# Recognizing an exposed strand on the LTD domain of ifp-1

An exposed β-strand offers backbone hydrogen bonds to almost any partner strand. To recognize one in particular, a binder must also accommodate its side chains, which here mix aromatic rings with polar and positively charged groups. This is the problem that the LTD domain of the *Caenorhabditis elegans* intermediate filament protein ifp-1 poses to a 91-residue minibinder.

Target sequence: NFQRFTRWYKGRVKISDVTADFVQLVNRSSKKSADVGGFKLIHEFGNKSVYVDLPVGLILAPKDSLKIYARGATHERGAVIAEIDFFDTTIHTNTSIRNTNNEVKSWFVYTS

Starting binder: QDPNDQVVIVRIISLSDDRIEATAYDVDDDETQTFEQEYNPSTGSWETLPDNEPGKKGISLEVYLDGDTVLLILREGNSVDQDTYKLEPLQ

Backbone model:
């Protein structure tokens, strides 16, 4: 019997939902803000990919969320909008958020 | 390294031949979650035993050990966090 450990560098921002209308990001921290400026959302489906670059200065306060909208969805003015009419949730789909060094911080996966 | 990462110290304590306790201490939030896990020979991983603590619903931790290497998978619904690390001995 012994004890071992590691340090897990876990993304502060996670993808909490993917719907046809939006991808939702959440800052999972109860204490710290997340600067997601320059992060990249990638929505992969059916041998296709949609990329969304998050604008500079976009900061999520602790526990706050952010929706990234499909072009065809109803959304508030000034929203971050993807170049797709609707996100695909009907087939095997991998959606990821990646930092400015292209490291994946969260996955959201549908298996058909 | 990424200033937008949470630093989580994961400690793995052997309880018996087929049971471990995995404790995740989130340094940034000063919060601890504990997972008691049983080895599942069908999947080759230690899996979280049923959660008896309020507020832990829908979150699971899977631990895959290969020598000193560990693959950690945290799931909440369709949301997945995973990464691979080297384990170090505690003092």
């Amino acid at each position: 019997n012994f004890q071992r450990f590691t340090r897990w560098y876990k993304g502060r921002v996670k993808i909490s939902d993917v719907t046809a209308d939006f991808v939702q990001l959440v800052n999972r921290s109860s204490k710290k803000s997340a600067d997601v400026g320059g992060f990249k959302l990638i929505h992969e489906f059916g041998n296709k990919s949609v990329y969304v670059d998050l604008p500079v200065g976009l900061i999520l306060a602790p526990k706050d969320s952010l929706k990234i909208y499909a072009r065809g969805a109803t959304h508030e003015r000034g929203a971050v909008i993807a170049e797709i009419d609707f996100f695909d949730t009907t087939i095997h789909t991998n959606t990821s958020i990646r930092n400015t060094n292209n490291e994946v911080k969260s996955w959201f996966v549908y298996t058909s | 390294q990424d200033p937008n990462d949470q630093v989580v110290i994961v400690r793995i304590i052997s309880l018996s031949d087929d049971r471990i306790e995995a404790t995740a201490y989130d340094v940034d939030d000063d919060e601890t979650q504990t997972f008691e896990q049983e080895y599942n020979p069908s999947t080759g991983s230690w899996e979280t035993l049923p959660d008896n603590e309020p507020g832990k619903k829908g979150i699971s931790l899977e631990v895959y050990l290969d020598g000193d290497t560990v693959l950690l998978i945290l799931r909440e619904g369709n949301s997945v966090d995973q990464d691979t690390y080297k384990l170090e001995p505690l003092q």

The structures are computed, and every effect on binding is a prediction drawn from them, not a measurement.

At the outset, the binder's first strand pairs with the target from R4 to K10. Its seventh strand lies against target W8 and pairs with target W107.

## 1. S to Y at position 14

This first-strand swap ranks slightly better than the start and becomes the best design so far. Serine rests against target N1, whereas tyrosine contacts target F2, pairs with its backbone and hydrogen-bonds to target R4. Extended strand pairing may explain the small gain.

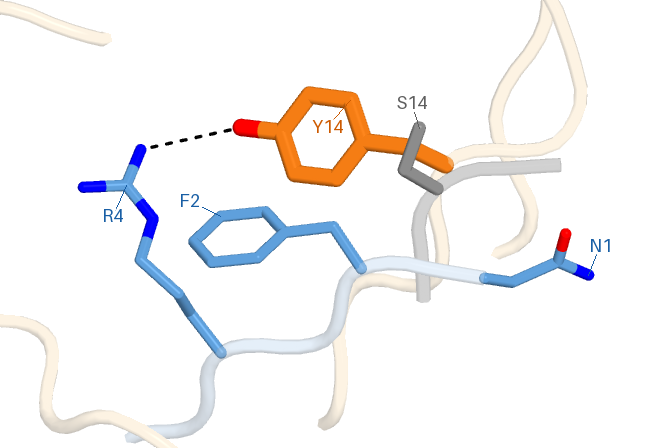
S to Y at position 14, with the old side chain gray, the new one orange, and target N1, F2 and R4 blue. The close-ups each come from a single predicted structure, whose polar contacts are dashed; some don't hold up in repeat predictions, and the text doesn't count them.

## 2. I to E at position 13

The swap is predicted to be tolerated, without benefit, and is not kept. Glutamate preserves this first-strand position's contact with target Q3 and adds a hydrogen bond to it. Competition from water may leave such a bond worth little.

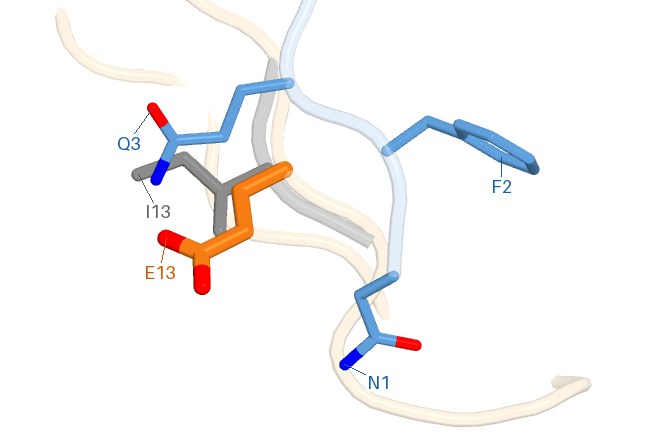
I to E at position 13, beside target N1, F2 and Q3.

## 3. Y to S at position 14, G to L at position 55

Together these swaps are predicted to destabilize the complex and are dropped. Binder S14 loses target F2 and only grazes target R4, while binder position 55, in the helix, has no lasting target contact as either residue. Undoing the first swap plausibly contributes, but the leucine's share is unknown.

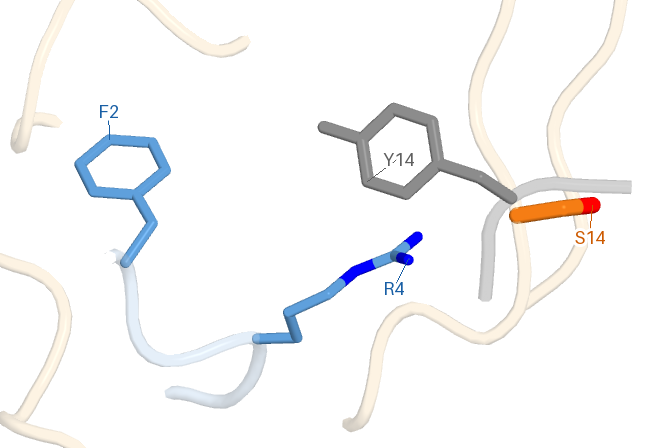
Y to S at position 14, with target F2 and R4.

## 4. L to S at position 15, K to I at position 86

This candidate ranks about level with the best design so far, which stays. Binder S15, on the first strand, hydrogen-bonds to target N1, where leucine had no stable contact. However, the backbone bonds from seventh-strand position 86 to target T6 and from binder Y14 to target F2 disappear, so gains and losses may cancel.

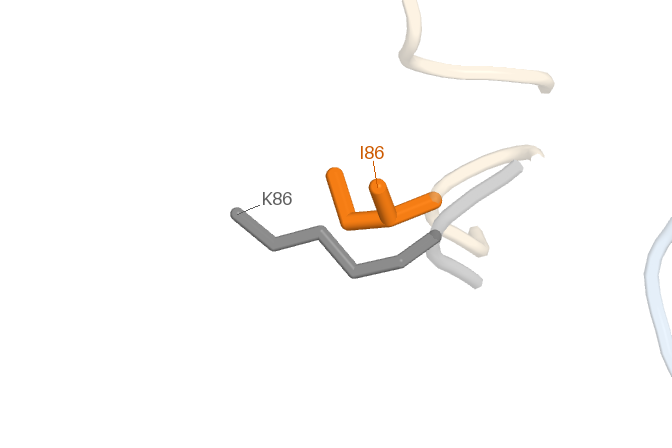
K to I at position 86, with no target residue near enough to show.

## 5. K to S at position 86

The predicted effect is neutral, and lysine stays. Serine makes the same backbone hydrogen bond to target T6, suggesting that lysine's long, charged side chain adds little here.

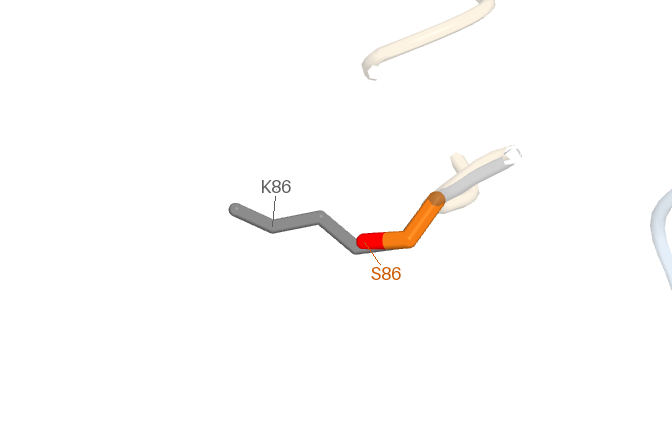
K to S at position 86, with no target residue within drawing distance.

## 6. D to W at position 5

Tryptophan at the start of the first strand leaves the ranking essentially unchanged and is not adopted. It keeps aspartate's contacts with target Y9, K10 and R12 and spreads over G11, E103 and K105. The broader packing may merely repay the loss of the salt bridge to target K105 and of binder D2's contact with target N99.

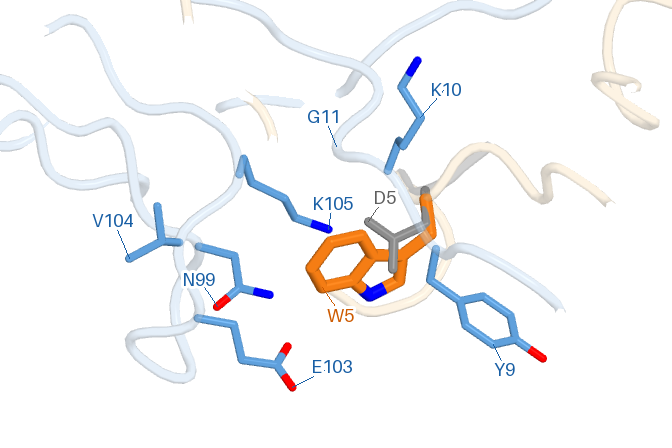
D to W at position 5, among target residues including Y9, K10, G11, E103 and K105.

## 7. Y to S at position 14, N to Q at position 78

The pair ranks worse and is set aside. Binder S14 holds target F2 this time but lacks tyrosine's hydrogen bond to target R4. In the loop before the seventh strand, binder Q78 still pairs with the backbone of target V109, yet loses asparagine's side-chain bond to it and the contact with target Y110. The longer amide may overshoot its partner, though either swap could contribute.

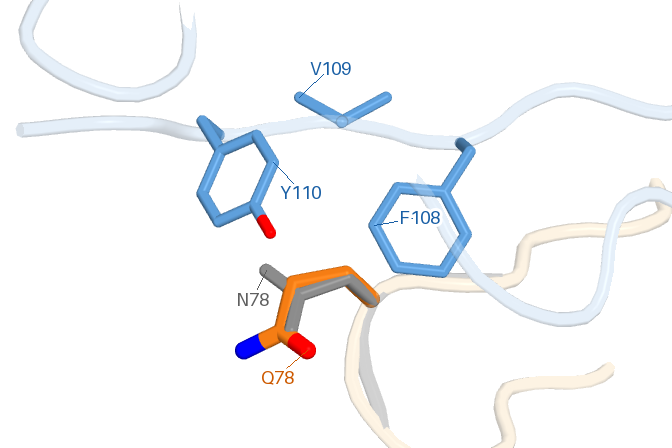
N to Q at position 78, against target F108, V109 and Y110.

## 8. S to D at position 79, K to L at position 86

These seventh-strand swaps have a negative predicted effect, and neither is kept. Binder D79 gains a salt bridge to target K14 but gives up serine's hydrogen bond to the target I15 backbone and its packing against target F108. Binder L86 retains the backbone bond to target T6. Since position 86 tolerates other swaps, aspartate is the likelier cause.

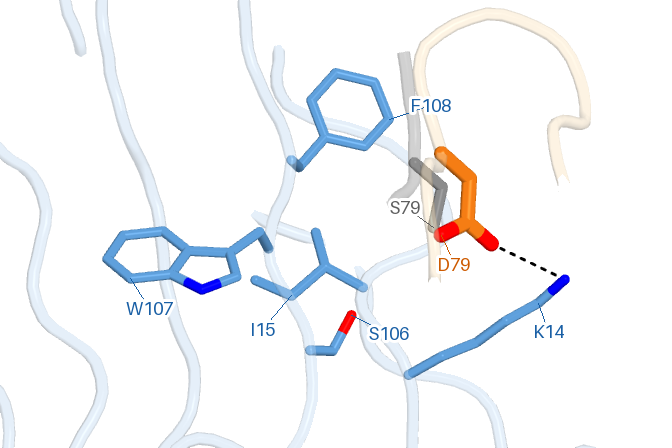
S to D at position 79, near target K14, I15 and F108.

## 9. S to V at position 79

Valine is predicted to be tolerated but no better, so serine remains. The hydrogen bond to target I15 goes, while contact with target F108 survives. Alongside the previous candidate, this suggests that packing against the ring matters more than the polar bond.

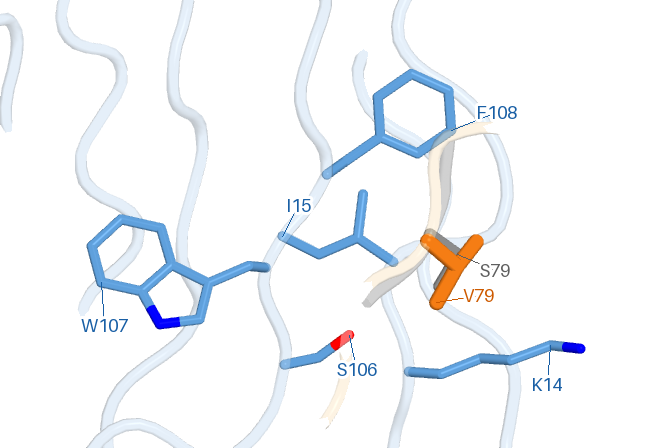
S to V at position 79, near target K14, I15 and F108.

## 10. Y to S at position 14, D to E at position 28, Y to I at position 85

The combination is predicted to be advantageous and becomes the best design so far. Binder S14 has no persistent target contact, and loop residue E28 keeps aspartate's salt bridge to target K32. On the seventh strand, binder I85 still touches target T6 and W8 but releases R7 and Y9, and binder E88 now forms a salt bridge with target R7.

A compact hydrophobic side chain may suit the target W8 ring while freeing the neighboring arginine. Because tyrosine at position 14 was slightly favorable alone, the gain probably lies with the other swaps, whose shares cannot be separated.

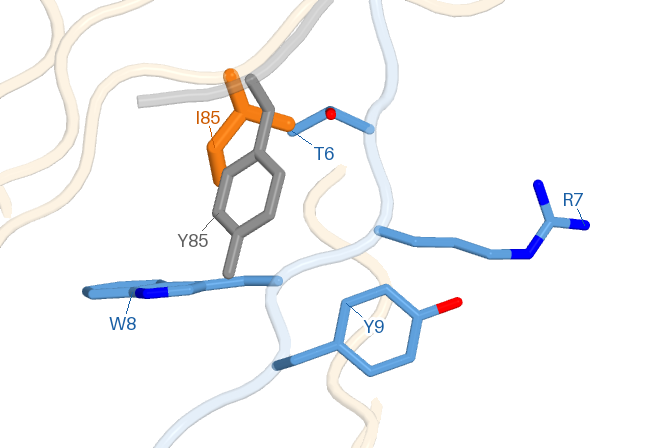
Y to I at position 85, alongside target T6, R7, W8 and Y9.

## 11. I to E at position 13, G to L at position 55

This pair is predicted to stabilize the complex, and both swaps carry forward. Their own contacts do not explain why: neither original residue steadily touches the target, binder E13 only brushes target F2 and Q3, and binder L55 finds no regular partner. Elsewhere, binder V8, V10 and S14 gain packing against target W8, T6 and N1, respectively, so the first strand may sit more snugly. Both swaps appeared in earlier candidates that brought no gain, which suggests that context matters.

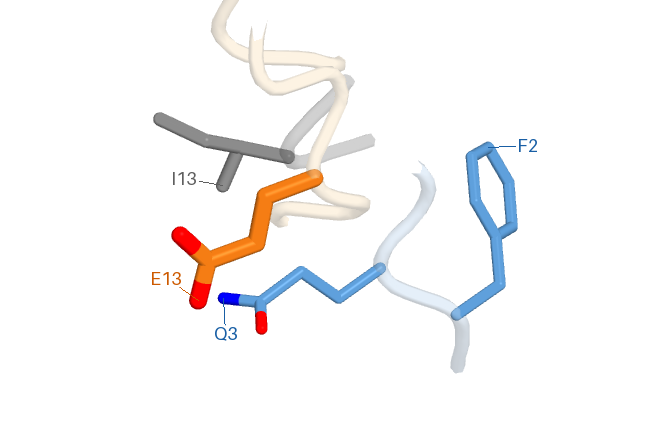
I to E at position 13, by target F2 and Q3, with the old binder overlaid on the new pose.

## 12. R to I at position 11, I to E at position 85

Predicted to be damaging together, these swaps are discarded. On the first strand, binder R11 lies against target Q3 and F5, which isoleucine scarcely reaches. Binder E85 keeps the contact with target W8 and adds T6, but puts a carboxylate where hydrocarbon met the ring. Lost packing or the cost of shielding that charge from water could be responsible.

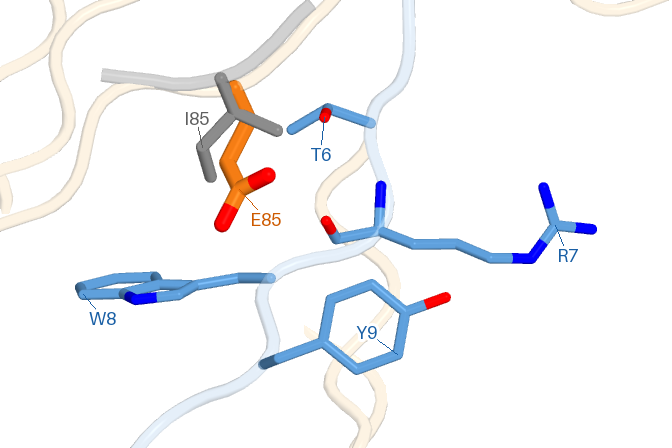
I to E at position 85, with target T6, R7, W8 and Y9.

## 13. R to Y at position 11, N to M at position 78, E to M at position 88

This candidate ranks worse, leaving the best design so far in place. Binder Y11 hydrogen-bonds to target Q3 but loses F5. Binder M78 packs more widely, across target F108 to Y110, yet cannot reproduce asparagine's side-chain bond to the target V109 backbone. In the binder's tail, M88 preserves glutamate's contacts with target R4 and F5. The contacts point toward positions 11 and 78, although neither is tested alone.

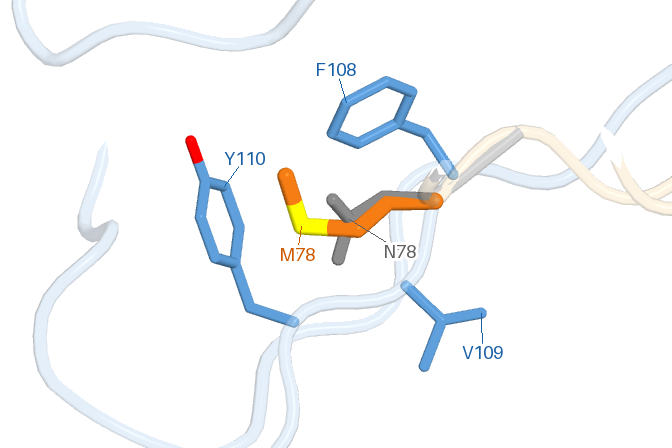
N to M at position 78, against target F108, V109 and Y110.

## 14. E to V at position 13, E to D at position 28, I to Q at position 85

The predicted effect is negative, and the swaps are not retained. Binder V13, like glutamate, hardly meets target F2 and Q3. The shorter binder D28 keeps the salt bridge to target K32 but loses the one glutamate now makes to target R12. Binder Q85 leaves target W8 for T6 and R7. Either loss could account for the decline.

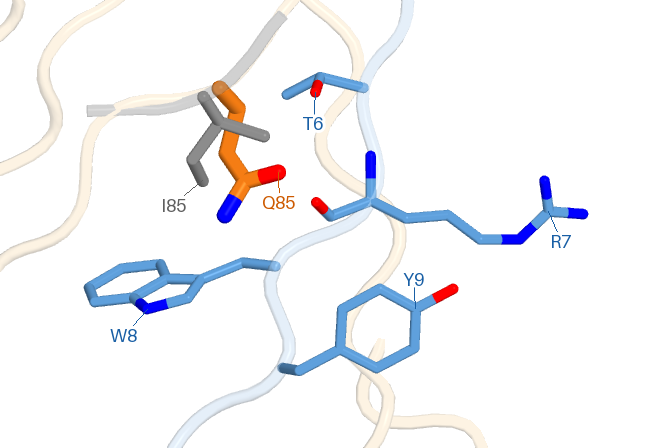
I to Q at position 85, with target T6, R7, W8 and Y9.

## The resulting design

Candidate 11 is the best overall, ranking far better than the start, with a confidently predicted interface. It carries I to E at position 13, D to E at position 28, G to L at position 55 and Y to I at position 85. Position 14 is serine again.

Final binder: QDPNDQVVIVRIESLSDDRIEATAYDVEDDETQTFEQEYNPSTGSWETLPDNEPLKKGISLEVYLDGDTVLLILREGNSVDQDTIKLEPLQ

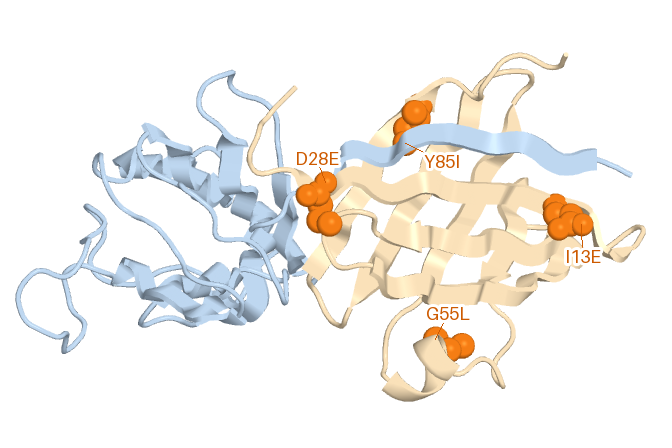
The final complex, with the target pale blue, the binder pale orange and side chains that differ from the start as orange spheres.

## What this target asks of a binder

The predictions favor backbone pairing supported by compact hydrophobic packing. Binder Q6, V8, V10, I12 and S14 pair along the target from K10 to F2, while binder N78 and V80 pair with target V109 and W107. Binder V8, V10, L72, L74 and I85 surround target W8. Around this core, acidic binder residues 5, 28, 68, 76 and 81 meet the target's lysines and arginines.

Judging mostly from combined swaps, the preferred binder has an aliphatic residue at 85, glutamate's reach at 28, asparagine's short amide at 78 and arginine lying against target F5 at 11. Position 79 accepts small, uncharged serine or valine, and positions 5 and 86 show some latitude. Binder E13 and L55 are favored together, apparently indirectly.

The predictions argue against polar residues at 85, longer side chains at 78 and aspartate at 79. At this site, a new salt bridge or broader packing need not improve predicted binding when it displaces existing contacts.